Scientist: The target is an esterase from Williamsia: MNAVTVRRYVYLDATAGDPGQDYGDLFLPPGPHARGSLPLVVLVHGGGWNSRYGAGTFVPFARTLAARGLAVYNLEYRRLGSGGGWPTTFTDVAAGVDFVPTVLADNPAIATADSTIVGHSAGAQLAVWAGTRRPSTTQPPPVRAIWRPTRIISLAGPLNMRAAADTGDRRVIRALGGTPTQVPDRYRAVDPIENLDPSASITVVHGTADTVVRPSQSTTYVEALTRAGGRPRLVLLPRQSHSALVTSTSSAFPRVVDLIVSAARPVP

The starting nanobody, numbered sequentially along its chain, is: EVQLVESGGGLVQTGDSLRLSCAASGSISDIDFAAWFRQAPGKQRELVARVIGNGDTFYADFAKVRFTISRDTAKQTVYLQMSSLRPEDTAVYYCAVFEDRRFYWGQGTQVTVSS

Modelled complex:
Amino acid sequence: MNAVTVRRYVYLDATAGDPGQDYGDLFLPPGPHARGSLPLVVLVHGGGWNSRYGAGTFVPFARTLAARGLAVYNLEYRRLGSGGGWPTTFTDVAAGVDFVPTVLADNPAIATADSTIVGHSAGAQLAVWAGTRRPSTTQPPPVRAIWRPTRIISLAGPLNMRAAADTGDRRVIRALGGTPTQVPDRYRAVDPIENLDPSASITVVHGTADTVVRPSQSTTYVEALTRAGGRPRLVLLPRQSHSALVTSTSSAFPRVVDLIVSAARPVP
Amino acid sequence: EVQLVESGGGLVQTGDSLRLSCAASGSISDIDFAAWFRQAPGKQRELVARVIGNGDTFYADFAKVRFTISRDTAKQTVYLQMSSLRPEDTAVYYCAVFEDRRFYWGQGTQVTVSS
């Protein structure tokens, strides 16, 4: 057996959450590993914050990255239709990423100081938000972030949720339980464009043919972060669709994998 | 620079209780993640328990019933209360804190449980 290994970590038990959804699966490359030799990638799947899509959709992605020598923590969370929505989806993701130090404690082969979080679609919104969290009193959890990634990569993310909702994106409205007029504090709390961190290392990737999440969601975010003094990287992939970035048979997928591996394994 | 000092180890008999303490000092402002690990002779170091800033705890299976992790933020101290000790609990017990993307470790304290 020279396959990638998988181990499940439940980050909330039945008292605090749902162990059937509140887990992350750790994918490790085959073979023995030296201490600190594996960079960590945290994956956050998309699917419109909806229970129709789960962490299982990212298993091929996680295995591909792990086969390239990365430790991959593929995160699941409660969604609309399975006990999620506001605030639960967001508090789950916060708890899930803040479980990373426990995963690191249990796996000495994983590098502690070098980590990347990657999200696609709704998962990109969650990954960028989770990676730029600050202490907040607006909604739970009001706890300081325990884990912060070294790098954040957004794949086709709705990084301006207010603008998406204002132009009729019902998925955003359902995820937050209202329009920006109805629940402005919820948008302020989790909308990536409302939570800019100029010190963060953020790469924003988008297909120019994306009709599910407009490319302007990424370009507007990059422009706003640049004006705030940040140095984001924008990568536009010509003629690529929304799902092509994470579909293992697409022509875009190897480019996305290479981008993540290069970011996670910087040349000495 | 964060410094961790464990205390409270020693030689005890099967069935005894023991409380380990870990005092944190240096540049740490709050303990957002603290843990106890143990390493028995010839074995790899293993997680015993950890506590995070909101008070949530996580225990290894062997520790869930008999051990309790807690913290005192005013004293910057983390405790491991061990009860119903068994000879297989004999190990060096290490305190750890996670901050700024790294673990900081104490030197360890020996716990020996005689039959």
């Amino acid at each position: 057996m020279n396959a990638v290994t998988v181990r499940r970590y439940v980050y909330l038990d039945a008292t605090a959450g749902d162990p059937g959804q509140d887990y992350g699966d750790l994918f490790l490359p085959p073979g023995p590993h030296a201490r600190g030799s594996l960079p960590l990638v945290v994956l956050v799947h998309g699917g419109g914050w909806n229970s129709r899509y789960g962490a299982g959709t990212f298993v091929p992605f996680a295995r591909t990255l792990a086969a390239r020598g990365l430790a991959v923590y593929n995160l699941e969370y409660r969604r609309l239709g399975s006990g999620g929505g506001w605030p639960t989806t967001f508090t789950d993701v916060a708890a899930g990423v803040d479980f990373v130090p426990t995963v690191l404690a249990d796996n000495p082969a994983i590098a502690t100081a070098d980590s990347t979080i990657v999200g696609h679609s709704a998962g990109a919104q969650l990954a960028v938000w989770a990676g730029t969290r600050r202490p907040s009193t607006t909604q739970p959890p009001p706890v300081r972030a325990i884990w912060r990634p070294t790098r954040i990569i957004s794949l086709a993310g709705p990084l301006n949720m207010r603008a998406a909702a204002d132009t009729g994106d019902r998925r955003v409205i359902r995820a937050l339980g209202g329009t920006p007029t109805q629940v402005p504090d919820r948008y302020r709390a989790v909308d990536p464009i409302e939570n800019l961190d100029p010190s963060a290392s953020i790469t924003v990737v988008h297909g120019t043919a994306d009709t599910v999440v407009r490319p302007s969601q990424s370009t507007t975010y990059v422009e706003a972060l640049t004006r705030a003094g940040g140095r984001p990287r924008l990568v536009l992939l010509p003629r690529q669709s929304h799902s092509a970035l994470v579909t293992s048979t697409s022509s875009a997928f190897p480019r996305v994998v290479d981008l993540i591996v290069s970011a996670a394994r910087p040349v000495p | 620079e964060v410094q961790l000092v464990e205390s409270g180890g020693g030689l005890v008999q099967t069935g005894d209780s023991l409380r380990l303490s870990c005092a944190a000092s240096g540049s740490i402002s709050d303990i957002d993640f603290a843990a106890w690990f143990r390493q028995a002779p010839g074995k790899q170091r293993e997680l015993v328990a950890r506590v995070i800033g909101n008070g949530d705890t996580f225990y290894a299976d062997f520790a869930k019933v008999r051990f309790t992790i807690s913290r005192d933020t005013a004293k910057q101290t983390v405790y491991l209360q061990m009860s119903s000790l068994r000879p297989e609990d004999t190990a060096v017990y290490y305190c750890a804190v996670f901050e700024d993307r790294r673990f900081y470790w104490g030197q360890g304290t020996q716990v020996t449980v005689s039959s």

The effects on binding may be plausible, but they and the structures are computed, not measured.

What do the nanobody edits p.Ala34Met in CDR1 and p.Phe98Tyr in CDR3 do?

Colleague: The modelled interface improves, making this variant the parent sequence. Position 34 has no lasting target contact either way. Phe98 lay against target Pro101, Leu104 and Trp147; tyrosine keeps Pro101 and trades the others for Ile146. Its ring may fit this nonpolar patch better, though either edit could be responsible.

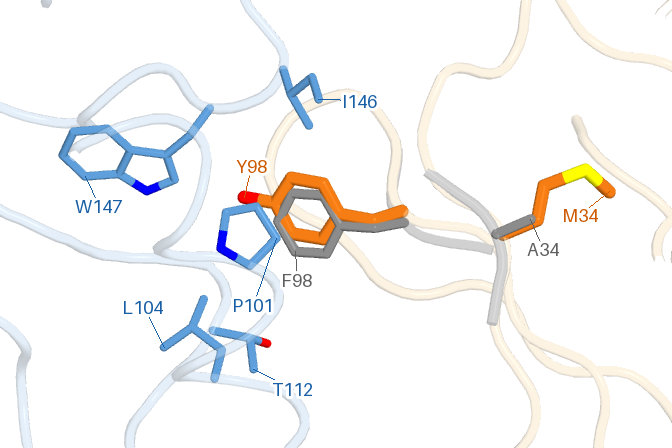
Edits p.Phe98Tyr and p.Ala34Met with target Pro101, Ile146 and Trp147; old side chains are gray, new ones orange and target residues blue. These views use one predicted model apiece and draw its polar contacts as dashes; the text follows the consensus of the predictions, so the two can differ.

Scientist: What about p.Phe58Tyr in CDR2 with p.Phe103Tyr in CDR3?

Colleague: That ranks far worse, with no reliable placement on the target. In the parent sequence, Phe58 rests on target Tyr9, Phe99 and Thr102, and Phe103 on target Ala105 and Thr112. Either site may lack room or a partner for an added hydroxyl.

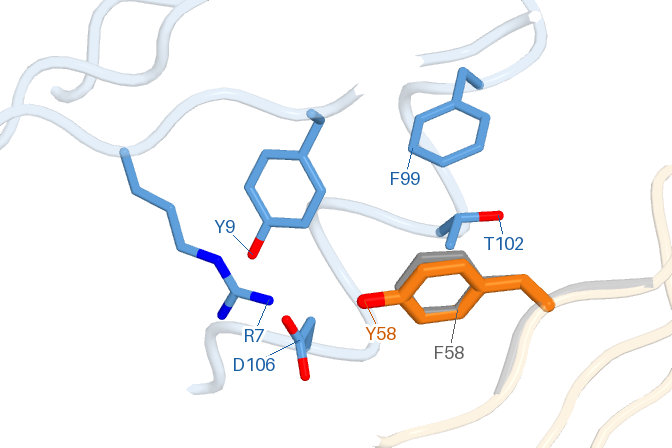
Edit p.Phe58Tyr, overlaid on the parent pose, with target Tyr9, Phe99 and Thr102.

Scientist: And p.Tyr98Val with p.Arg101Lys, both in CDR3?

Colleague: The variant comes out far behind in the prediction, and its position is uncertain. Valine may be too short to span target Pro101 and Ile146 as Tyr98 does. Lysine keeps the charge of Arg101 but lacks its guanidinium group, and may not reproduce its hydrogen bonds to the backbone of target Arg148 and Pro149.

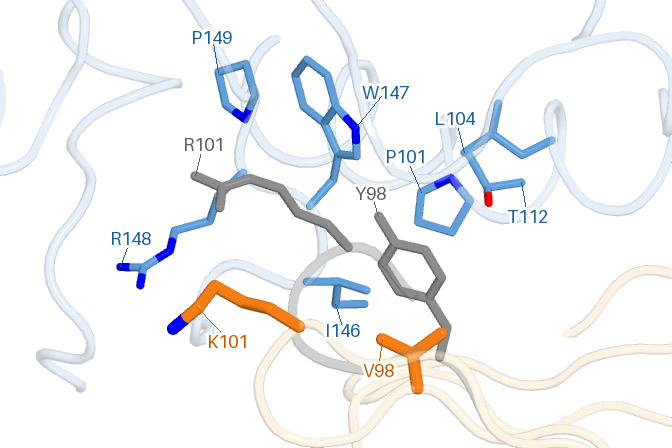
Edits p.Tyr98Val and p.Arg101Lys, overlaid on the parent pose, with target Pro101, Ile146 and Arg148.

Scientist: Suppose p.Arg101Lys is paired with p.Tyr98Leu?

Colleague: It is predicted to bind much more weakly. Leu98 retains target Pro101 but misses Ile146, which binder Phe33 also loses. Lys101 gives up the backbone hydrogen bonds and only grazes target Thr112, Ala113, Arg148 and Thr150. Charge alone apparently cannot preserve those bonds.

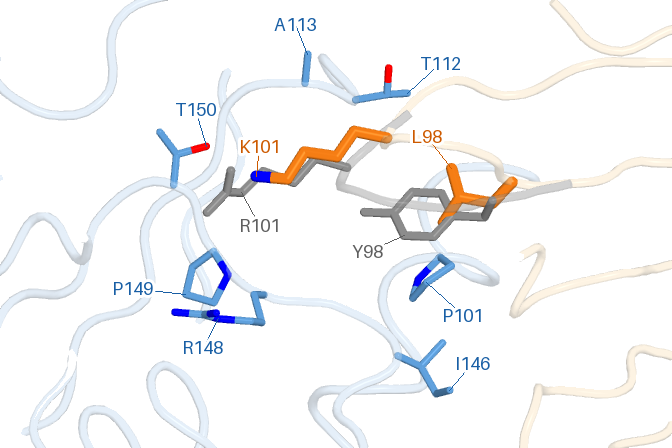
Edits p.Tyr98Leu and p.Arg101Lys with target Pro101, Ile146 and Arg148.

Scientist: How does p.Phe58Tyr fare with p.Phe103Trp?

Colleague: The modelled interface deteriorates sharply, leaving no dependable arrangement. Tryptophan may crowd target Ala105 and Thr112, where phenylalanine fits. But both variants containing Tyr58 rank poorly, so that edit could be enough.

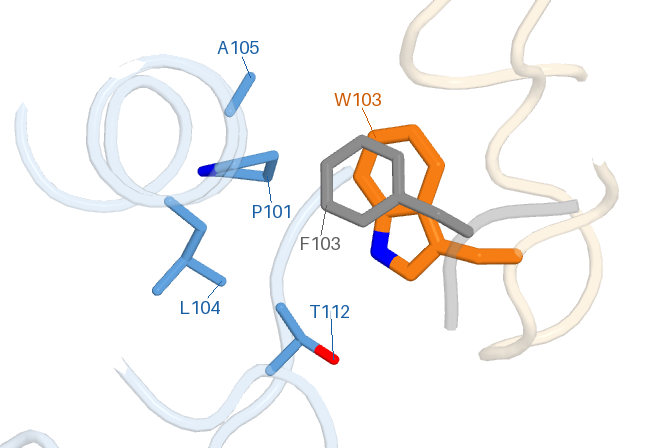
Edit p.Phe103Trp, overlaid on the parent pose, with target Ala105 and Thr112.

Scientist: What happens with p.Tyr98Asn and p.Phe103Ile?

Colleague: They are predicted to destabilize the complex greatly, and no convincing pose emerges. CDR3 loses two rings together. Small, polar asparagine seems ill suited to target Pro101 and Ile146, while branched isoleucine cannot offer target Ala105 and Thr112 a flat face.

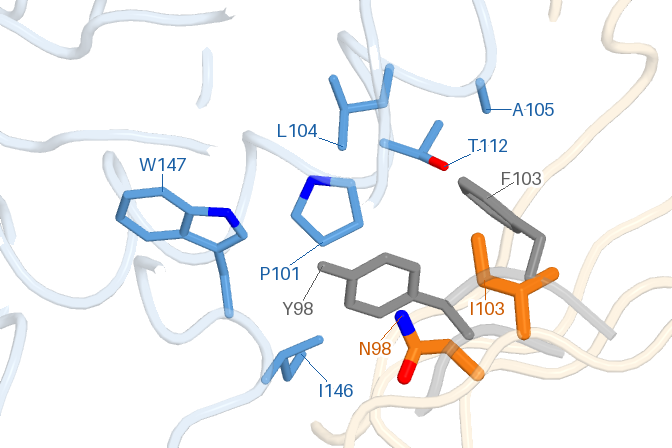
Edits p.Tyr98Asn and p.Phe103Ile, overlaid on the parent pose, with target Pro101, Ala105 and Ile146.

Scientist: In CDR1, what about p.Ser29Gly and p.Phe33Tyr?

Colleague: This variant ranks worse. Glycine loses serine's faint contact with target Arg144. Tyr33 keeps phenylalanine's packing on target Pro101 and Thr102 and adds a hydrogen bond to Thr102, but leaves Ile146. Elsewhere, binder Arg101 gains target Thr150 and binder Phe103 loses target Thr112. The new bond may not repay the altered packing, or glycine may loosen the loop.

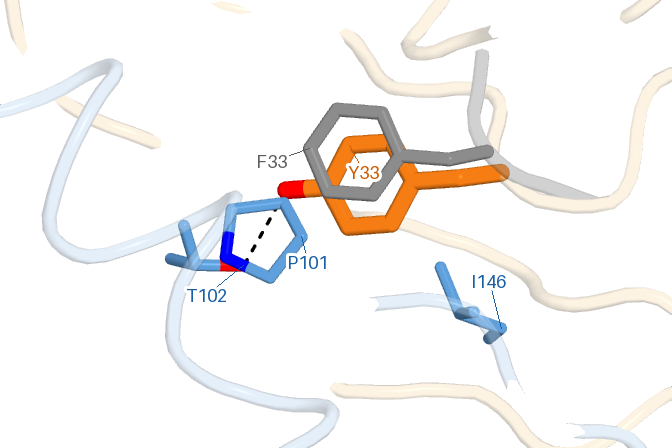
Edit p.Phe33Tyr with target Pro101, Thr102 and Ile146.

Scientist: And p.Tyr98Ile with p.Arg101Met?

Colleague: The prediction puts it far behind, without a trustworthy pose. Isoleucine removes the ring over target Pro101 and Ile146, and methionine's side chain cannot donate hydrogen bonds to the backbone of target Arg148 and Pro149. Either loss could matter.

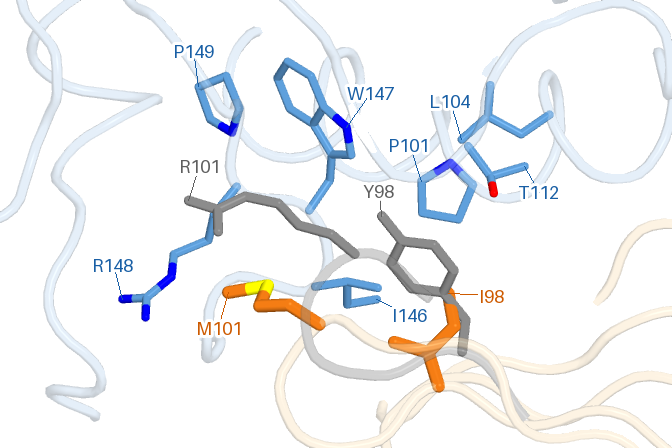
Edits p.Tyr98Ile and p.Arg101Met, overlaid on the parent pose, with target Pro101, Ile146 and Arg148.

Scientist: What do p.Phe58Ala and p.Phe103Asn do?

Colleague: Predicted binding is much weaker, and the nanobody's placement is unresolved. Alanine probably leaves a gap beside target Tyr9 and Phe99, while asparagine brings a polar amide to the methyl group of target Ala105.

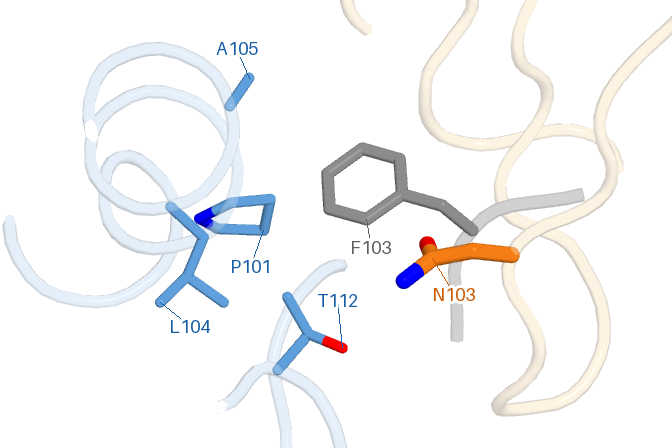
Edit p.Phe103Asn, overlaid on the parent pose, with target Ala105 and Thr112.

Scientist: How about p.Asp56Ser in CDR2 with p.Arg101Asn?

Colleague: It comes out ahead in the prediction and becomes the parent sequence. Neither residue at 56 holds a target contact. Asn101 keeps the hydrogen bond to the backbone of target Arg148, though the Pro149 bond goes, as does binder Phe33's contact with target Ile146. A neutral donor may suit a site beside an arginine, but the contacts don't clearly explain the gain, and Ser56 may contribute.

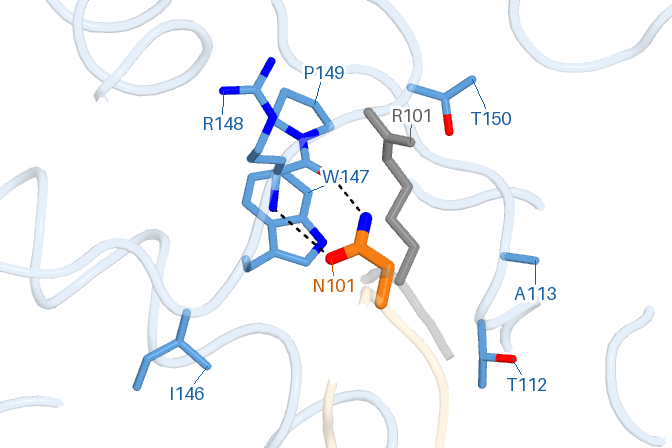
Edit p.Arg101Asn with target Arg148 and Pro149.

Scientist: What follows from p.Asp30His in CDR1 and p.Phe103Leu?

Colleague: The modelled interface deteriorates. His30 leans on target Arg144, replacing a hydrogen bond made through the backbone. Leu103 keeps target Ala105 and Thr112 and adds Leu104. Binder Asp32, Asn54 and Tyr98 also gain contacts, but framework Leu47 leaves target Ala105 and Asp106, and binder Arg50 loses its hydrogen bond to target Thr102. That loosened hold on the helix may outweigh the gains.

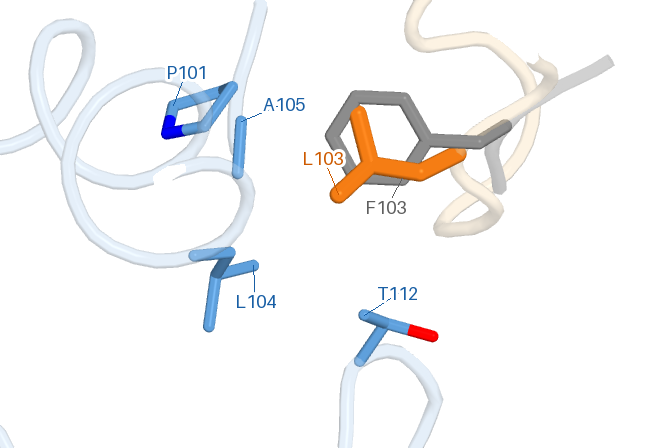
Edit p.Phe103Leu with target Leu104, Ala105 and Thr112.

Scientist: And p.Asp32Asn in CDR1 with p.Phe58Met?

Colleague: That ranks much worse. Asn32 stays against target Ile146 and adds a hydrogen bond to the backbone of target Arg144; binder Phe33 and Phe103 gain packing too. However, Met58 keeps only target Phe99 and Thr102, losing Tyr9, and binder Leu47 again leaves target Ala105 and Asp106. A flexible chain may be a poor substitute for a ring among these aromatic residues.

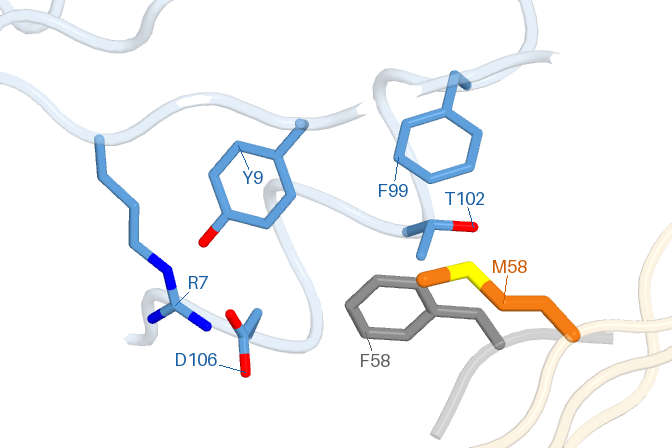
Edit p.Phe58Met with target Tyr9, Phe99 and Thr102.

Scientist: What about p.Asp32Tyr with p.Gly53Asp in CDR2?

Colleague: The pair is predicted to stabilize the complex, and this becomes the parent sequence. Tyr32 meets target Ile146 as aspartate did, but with a broad ring better matched to a nonpolar side chain. Where glycine had no steady contact, Asp53 forms a salt bridge with target Arg144. Together these plausibly outweigh losing binder Asp30's backbone hydrogen bond to Arg144 and bringing framework Arg45 near the similarly charged target Arg35.

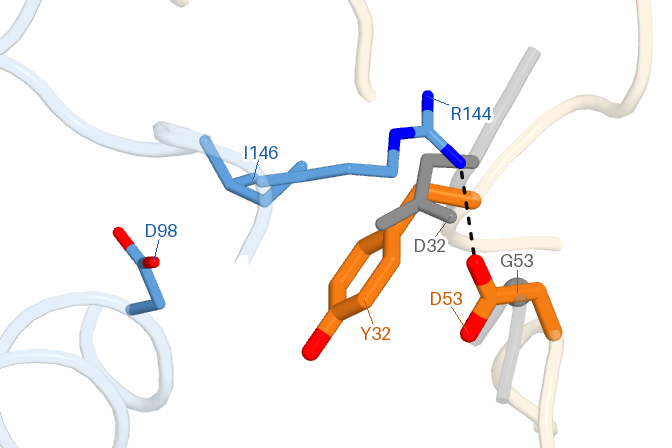
Edits p.Asp32Tyr and p.Gly53Asp with target Arg144 and Ile146.

Scientist: And p.Phe33Trp with p.Phe103Asp?

Colleague: The variant falls far behind in the prediction, with no credible pose. Tryptophan may be too bulky where Phe33 meets target Pro101 and Thr102. Aspartate would put a charge where Phe103 covers target Leu104, Ala105 and Thr112, a probably costly exchange.

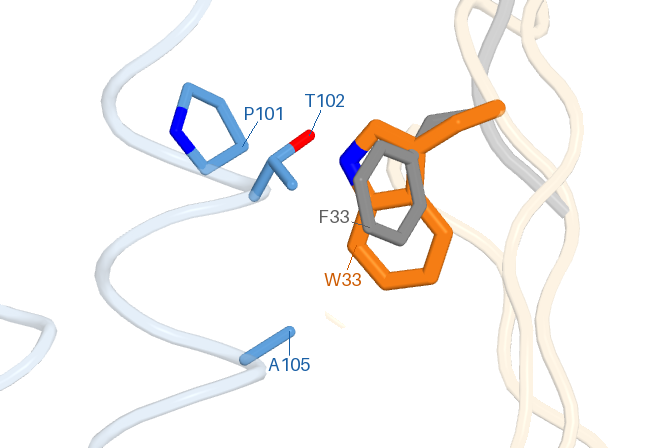
Edit p.Phe33Trp, overlaid on the parent pose, with target Pro101 and Thr102.

Scientist: Which design ranks best overall?

Colleague: The one carrying p.Asp32Tyr, p.Ala34Met, p.Gly53Asp, p.Asp56Ser, p.Phe98Tyr and p.Arg101Asn. It ranks far better than the start, with a confidently predicted interface: EVQLVESGGGLVQTGDSLRLSCAASGSISDIYFMAWFRQAPGKQRELVARVIDNGSTFYADFAKVRFTISRDTAKQTVYLQMSSLRPEDTAVYYCAVYEDNRFYWGQGTQVTVSS

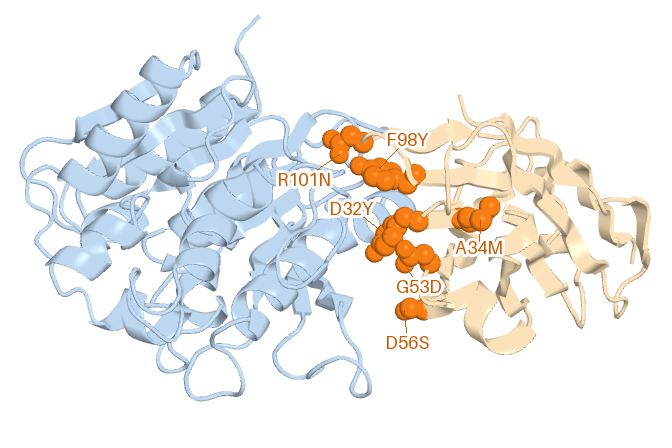
The whole final complex, with the target pale blue, the binder pale orange and changed side chains as orange spheres.

Scientist: So what does this target want from a binder?

Colleague: The predictions favor aromatic cover for the target helix around Pro101, Thr102 and Ala105 and its surroundings. That means phenylalanine at binder positions 33, 58 and 103, with tyrosines at 32 and 98 reaching target Ile146. Framework Phe37 and Leu47 add packing on target Ala105.

They also favor well-placed polar partners: binder Arg50 for target Thr102, Asn101 for the backbone of target Arg148, and acidic Asp53 and Asp61 for target Arg144 and Arg7, respectively.

They disfavor replacing those three phenylalanines, even with other aromatics, putting aliphatic or small polar residues at 98, or using lysine or methionine at 101. Because every edit comes in a pair, each individual preference remains an inference.